# Designing a minibinder for a YCII-related protein

The binder covers one face of a helix, along with the loop and strand that follow it, on a YCII-related domain-containing protein from Pseudomonadota. This surface mixes small and hydrophobic residues with charged side chains. All structures and outcomes here come from computation, and no affinity has been measured.

Target sequence: MHSSNWREVMRYFSTFVPDQKTNPLHKPTGAEQEAMGKFVAESIARGEFISGGGFLPLNHGCIVRRTNGKAQVIDGPYVESKELVGGFAMLEYPTREAAIEGAKRFLEVAGDGECVTYAIMSEEECNDAQAAAA

Starting binder, 68 residues: SRRRRRRRRAALSALTGGSPFLEQPLDNPEGVRELIEIFERAAEEGRFTPRAERFYRALEEFLEELES

Modelled complex:
């Protein structure tokens, strides 16, 4: 048996930050909504897209910071951040290389910006990490 | 009926964790047919996972409600 510890897919969490100068956040046009919808449908059809969405401005959210054991809530209106996360997705790909190609395809639709894509530990990897720490 | 249509649309939303990206295409039968064609092409390419199949079936059921 040549089978090993491989998995058919790995799960990823990705964020998109549009380039502030060349692709600032804006209310999407009907054409932009249609293009993104088709892209997402294609991603679902390929088994790659699990879920995703956009973010409202941070003044609809919150920042909670814990410093020296004490929690502080930082409510809006917020000081404007230089980095604005525009959207997120939960994804599945068989390899890191496939995830890179997926991000490239996404950027062709979404425009200039940056995707930061995190590989999510499997349940087995989480269990192994706990065992090693013991 | 309107209740059945709402139920079918909610099923599609649930399959993507409530993702908003497909709302516009789902507003009319033509948009839904375009999505179905995307899935049919994927099936021809041999990349049809169980998740893709469940979504495809939900699209077909939704289209039937829109056209009834």
């Amino acid at each position: 048996m040549h089978s090993s510890n491989w998995r058919e897919v790995m799960r990823y969490f990705s964020t998109f930050v549009p380039d502030q100068k060349t692709n600032p956040l804006h209310k999407p046009t009907g054409a932009e909504q249609e293009a993104m919808g088709k892209f997402v449908a294609e991603s679902i059809a390929r088994g790659e897209f699990i879920s995703g969405g956009g973010f409202l401005p941070l003044n609809h959210g919150c920042i909670v910071r814990r410093t020296n054991g004490k929690a502080q809530v930082i409510d809006g209106p917020y000081v404007e951040s230089k980095e604005l996360v525009g959207g997120f997705a939960m994804l599945e790909y068989p390899t890191r290389e496939a995830a890179i190609e997926g991000a490239k395809r996404f950027l062709e639709v979404a425009g200039d910006g940056e995707c930061v894509t995190y590989a999510i530990m499997s349940e087995e990897e989480c269990n192994d990490a706990q065992a090693a720490a013991a | 009926s309107r209740r059945r249509r709402r139920r079918r649309r909610a099923a599609l939303s649930a399959l993507t964790g409530g993702s908003p990206f497909l709302e516009q295409p789902l507003d009319n039968p033509e948009g839904v047919r375009e999505l179905i064609e995307i899935f049919e092409r994927a099936a021809e390419e041999g990349r049809f996972t169980p998740r893709a199949e469940r979504f495809y079936r939900a699209l077909e059921e939704f289209l039937e409600e829109l056209e009834s």

At the start, the binder's Phe21 lies against the target's Met36, Val40, Phe49, Gly52 and Gly53. Binder residues Ile38, Phe39, Ala42 and Phe55 cover the stretch from target Lys38 to Ala45. Each candidate is made from, and compared with, the best design so far, called the template.

## L15V/T49E

Q: What happens with L15V in the binder's first helix and T49E in a loop?

A: The pair is predicted to be severely damaging. Binder Leu15 originally grazes target Ile50, and binder Thr49 rests on target Gly47. The candidate has no reliable docked position, so its contacts cannot be read. Lost packing and an ill-placed charge are both possible causes.

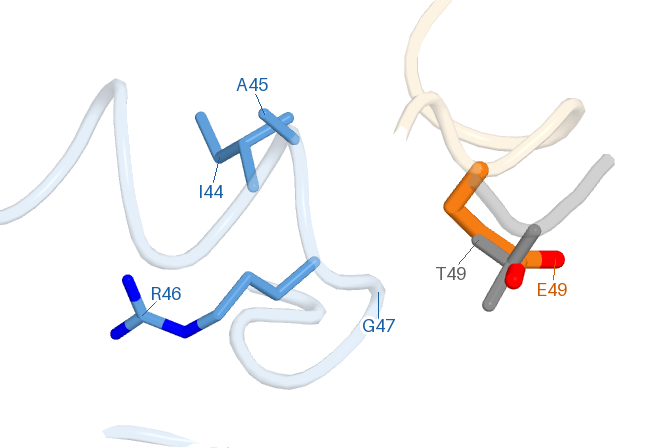
T49E is shown near target Ile44, Ala45, Arg46 and Gly47, with the old side chain gray, the new one orange and target residues blue. Throughout, dashed lines are the polar contacts of just the one model drawn; some don't hold up in repeat predictions, and the text doesn't count them.

## E34D/A42V

Q: How does the third helix respond to E34D/A42V?

A: The modelled interaction gets much stronger, and this candidate becomes the template. Binder Glu34 sits near the target's own Glu34, whereas the shorter Asp makes no lasting contact. Binder Val42 keeps alanine's contact with target Ala45 and also reaches Arg46. Elsewhere, binder Glu45 forms a salt bridge with target Arg46, and binder Thr16 meets target Ile44. Less repulsion and fuller packing may both help, but their shares cannot be separated.

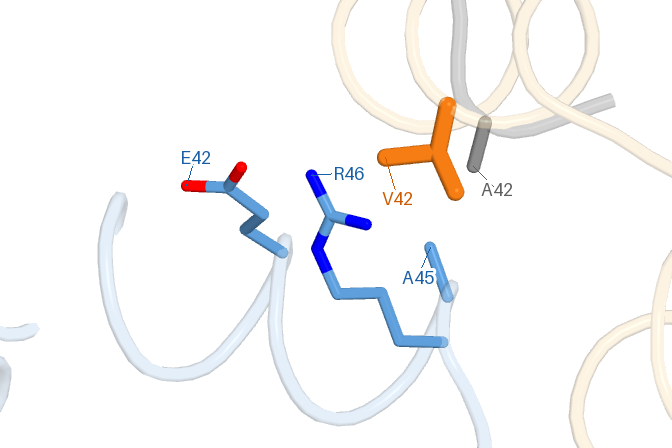
A42V is shown beside target Glu42, Ala45 and Arg46.

## T16F

Q: What does T16F do in the first helix?

A: It is strongly disfavored by the calculation. Binder Thr16 packs against target Ile44 and Phe49, which the larger Phe only brushes. Binder Ser19 also loses its hydrogen bond to the backbone of target Gly52, and binder Phe21 leaves target Phe49. The ring probably needs more room than this site offers and displaces its neighbors.

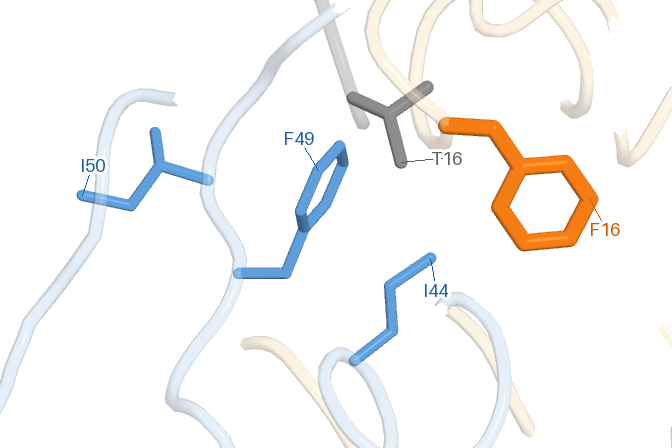
T16F is shown with target Ile44, Phe49 and Ile50.

## F21Q

Q: How does F21Q, in the second helix, compare with the template?

A: It is predicted to weaken binding greatly. Binder Gln21 still touches target Met36 and Val40 but gives up Phe49, Gly52 and Gly53. Glycines leave the backbone exposed for a flat ring to lie on, and a flexible, polar amide seems a poor substitute.

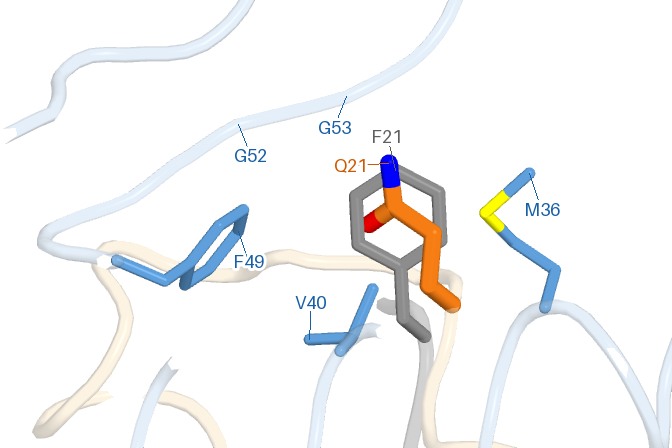
F21Q is shown among target Met36, Val40, Phe49, Gly52 and Gly53.

## F55L

Q: What follows from F55L in the fourth helix?

A: The modelled interaction gets far weaker. Binder Phe55 packs on target Ile44, while Leu scarcely reaches it. Binder Thr16 also loses target Ile44 and Phe49, and binder Ser19 loses its hydrogen bond. Leucine is hydrophobic too, so the ring's size and shape likely support this cluster.

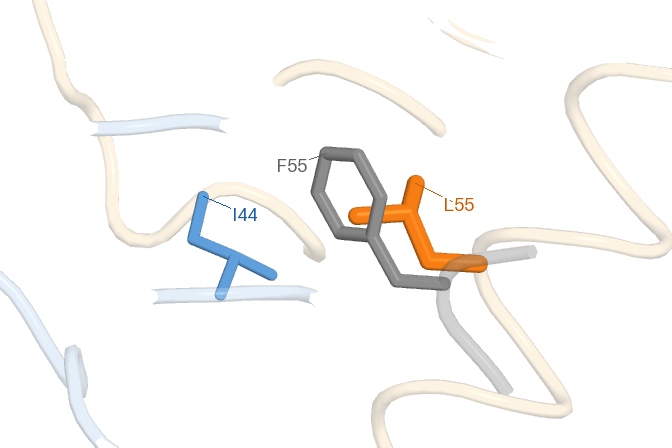
F55L is shown next to target Ile44.

## S19H/F48Y

Q: How do the loop mutations S19H/F48Y fare?

A: Together they are predicted to be highly damaging. Binder His19 lies against target Val40, Phe49 and Gly52 but lacks serine's hydrogen bond to the Gly52 backbone. Binder Tyr48 loses the faint contact that Phe makes with target Ala45, and binder Phe21 slips off target Val40. The missing hydrogen bond is a plausible cause, though either mutation could be responsible.

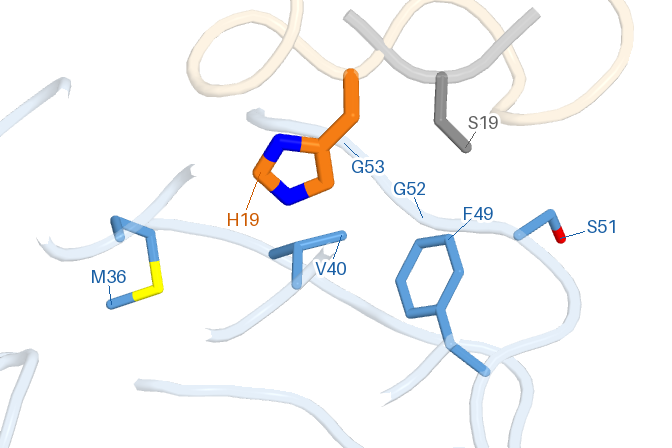
S19H is shown with target Val40, Phe49, Gly52 and nearby residues.

## V42A/F62L

Q: What is the effect of V42A in the third helix with F62L in the fourth?

A: The calculation disfavors the pair by a wide margin. Binder Ala42 retains target Ala45 but no longer reaches Arg46. Neither Phe nor Leu at binder position 62 makes a consistent target contact. The result fits a useful role for Val42, but F62L might also disturb the binder's own packing.

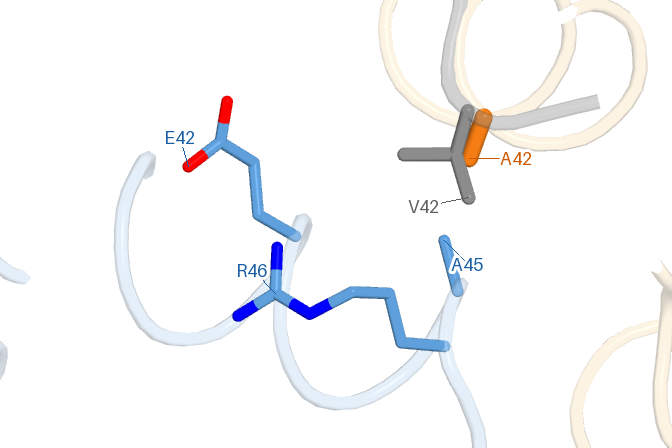
V42A is shown beside target Glu42, Ala45 and Arg46.

## G17F

Q: What comes of G17F, in the loop after the first helix?

A: It is predicted to weaken binding. Binder Gly17 only skims target Ile50 and Ser51, whereas Phe packs on both, and binder Thr16 and Ser19 gain hydrogen bonds to target Ser51. These added contacts do not explain the outcome. Perhaps the loop needs a backbone shape that glycine adopts more easily.

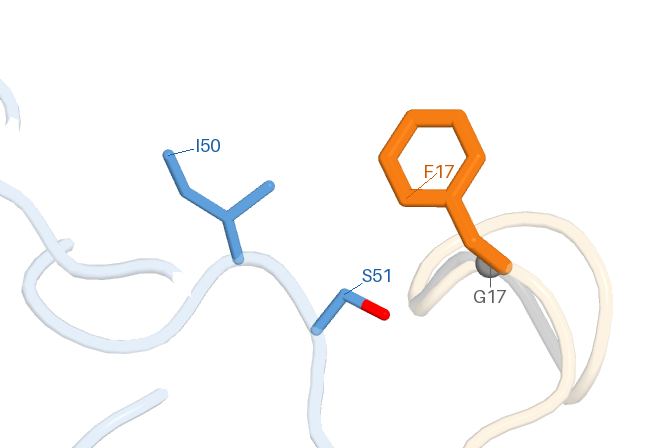
G17F is shown with target Ile50 and Ser51.

## E45D

Q: What does E45D change in the third helix?

A: It is predicted to be tolerated, with no clear gain, so the template stays. Binder Glu45 forms a salt bridge with target Arg46, which the shorter Asp does not maintain. The bridge appears to add little, as is common for ion pairs exposed to water.

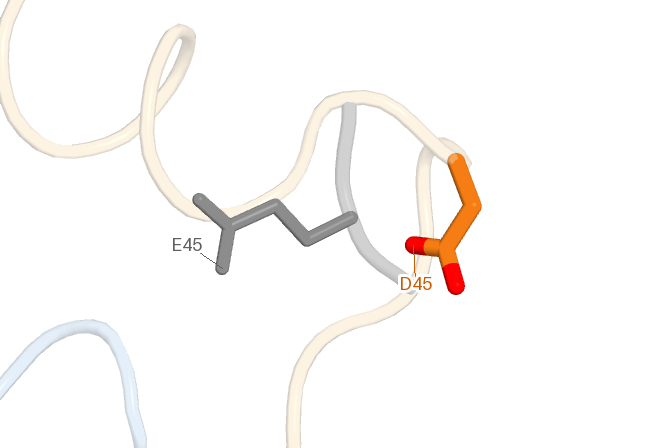
E45D is shown with the old binder laid onto the new pose, and no target residue is close enough to be drawn.

## P25L

Q: How does P25L affect the second helix?

A: The mutation is predicted to be advantageous and is carried into the template. Binder Pro25 has no regular contact with the target, while Leu packs on target Gly37 and Lys38. Binder Gln24 gains a hydrogen bond to the backbone of target Gly30, and binder Asp34 now meets target Lys38, though it also nears target Glu34. Leucine probably fills the space above the glycine and rests on the lysine's hydrocarbon stem.

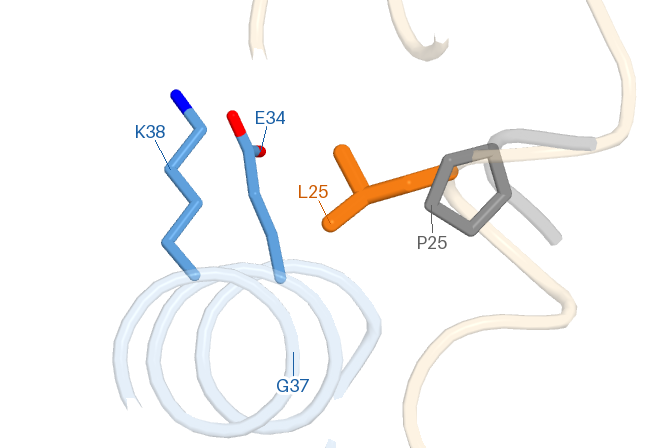
P25L is shown with target Glu34, Gly37 and Lys38.

## P20I/D34V

Q: Where does P20I in the second helix, with D34V in the third, leave the design?

A: The modelled interaction gets weaker. Binder Pro20 rests on target Gly53, a contact Ile lacks. Binder Val34 still packs on target Lys38 and avoids the like charge of target Glu34, but it cannot make aspartate's salt bridge to that lysine. Binder Thr16 loses its packing and Ser19 its hydrogen bond. Either mutation could account for the decline.

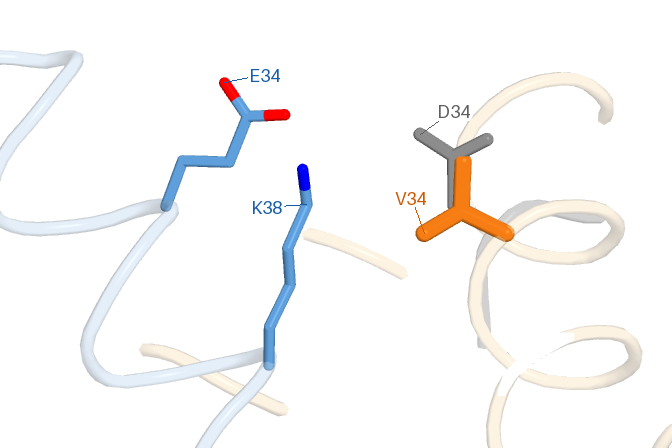
D34V is shown near target Glu34 and Lys38.

## F21I

Q: What is the outcome of F21I?

A: A large loss of binding strength is predicted. Like glutamine before it, binder Ile21 keeps target Met36 and Val40 but misses Phe49, Gly52 and Gly53. Since a polar and a hydrophobic replacement lose the same contacts, the broad, flat ring is likely what suits this site.

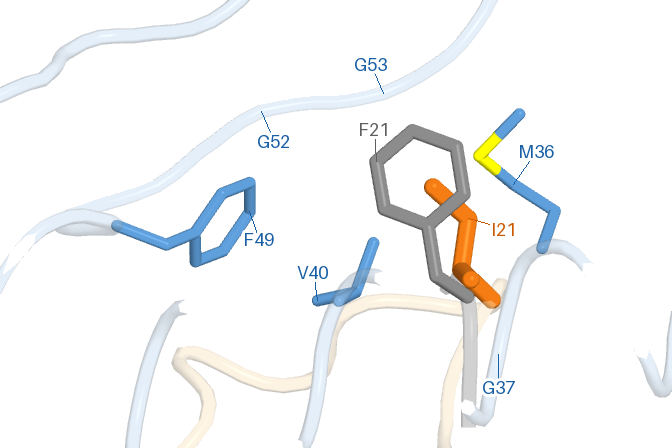
F21I is shown among target Met36, Gly37, Val40, Phe49, Gly52 and Gly53.

## Q24P

Q: How does the second helix take Q24P?

A: The calculation finds little difference, and the template keeps Gln24. Its hydrogen bond to the backbone of target Gly30 gives way to proline packing on target Gln33. Either the bond is worth little or the new contact makes up for it.

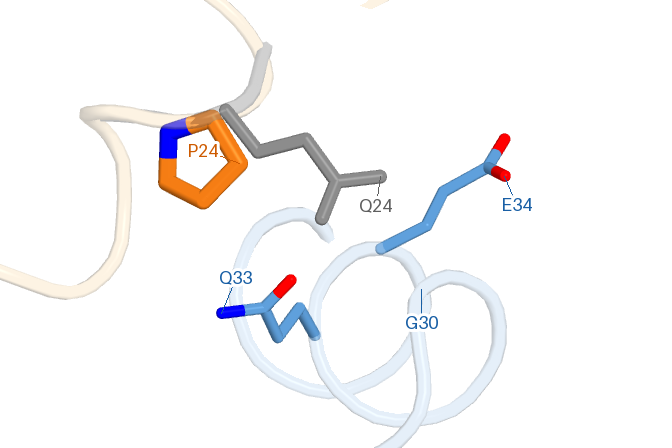
Q24P is shown with target Gly30, Gln33 and Glu34.

## S19I/E45D

Q: What results from combining S19I with E45D?

A: The combination is disfavored by the calculation. Binder Ile19 still touches target Phe49 but has no hydroxyl to bond with the backbone of target Gly52. Binder Asp45 again loses target Arg46, and binder Thr16 and Pro20 lose their packing. E45D alone was neutral on the previous template, so S19I is the likelier cause.

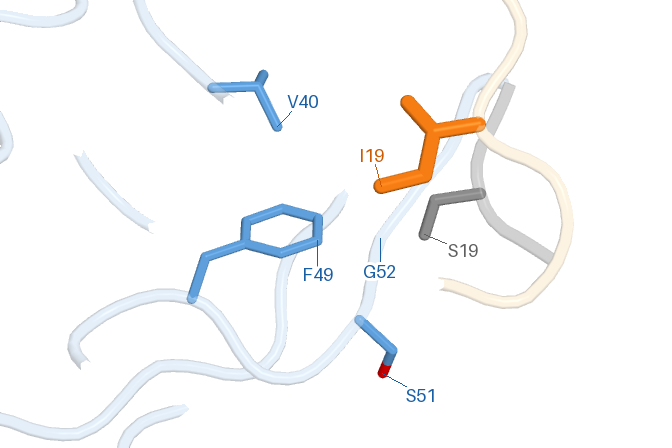
S19I is shown with target Val40, Phe49, Ser51 and Gly52.

## F39W

Q: What does the calculation make of F39W in the third helix?

A: It predicts weaker binding. Binder Trp39 covers target Ala41, Ile44 and Ala45, just as Phe does. Binder Arg51 gains hydrogen bonds to the backbone of target Phe49 and Ile50, but binder Thr16 loses target Ile44 and Phe49, and binder Gln24 loses its hydrogen bond. The larger ring may shift the binder enough to loosen its fit elsewhere.

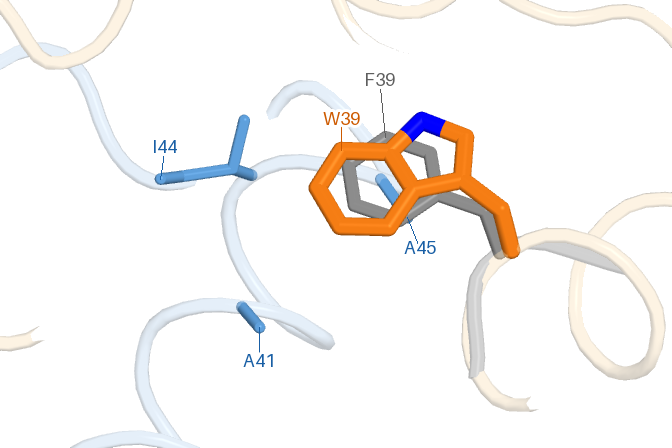
F39W is shown against target Ala41, Ile44 and Ala45.

## L25F

Q: How does L25F compare in the second helix?

A: The modelled interaction is essentially unchanged, so Leu25 stays. Binder Phe25 keeps target Gly37 and Lys38 and adds Glu34, while binder Asp34 stops packing on that lysine. The hydrogen bond from binder Gln24 moves from target Gly30 to Gln33. This site seems to accept either hydrophobic side chain.

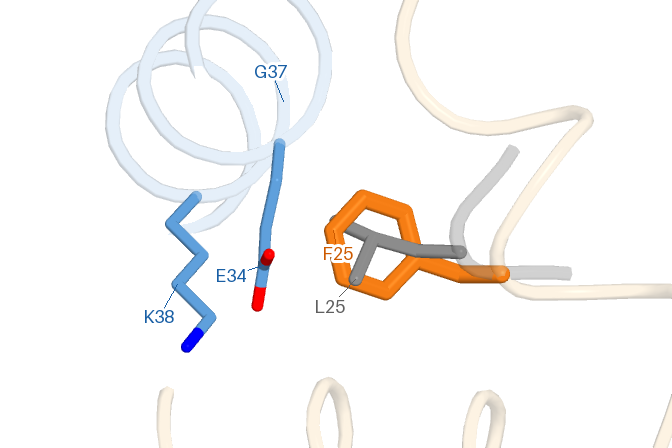
L25F is shown with target Glu34, Gly37 and Lys38.

## The final design and what the target wants

The best design carries P25L/E34D/A42V. It is predicted to bind much more strongly than the starting binder, and its interface is modelled with confidence.

Final sequence: SRRRRRRRRAALSALTGGSPFLEQLLDNPEGVRDLIEIFERVAEEGRFTPRAERFYRALEEFLEELES

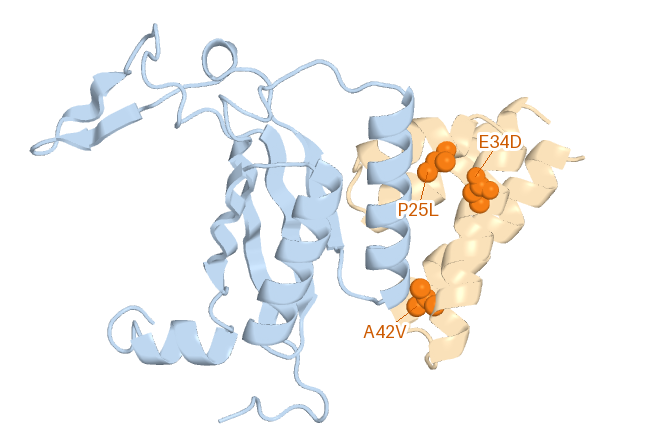
The final complex is shown with the target pale blue, the binder pale orange and the side chains that differ from the start as orange spheres.

The predictions favor phenylalanine at binder position 21, spanning target Met36, Val40, Phe49 and the strand glycines, and at binder positions 39 and 55, around target Ile44. Beside these rings they favor compact residues in the binder: Thr16, Gly17 and probably Ser19, with its hydrogen bond to the backbone of target Gly52.

Along the target helix, they favor Leu or Phe at binder position 25, over target Gly37 and Lys38. Binder Asp34 near target Lys38 and binder Val42 against target Ala45 and Arg46 are favored as a pair, though neither is tested alone. Binder positions 24 and 45 appear more forgiving.

The calculations argue against trading Phe21 or Phe55 for smaller side chains, and against adding bulk at binder positions 16, 17 and 39. On this surface, a new contact is not enough to make a better design, and most disfavored candidates also loosen the packing around target Ile44 and Phe49.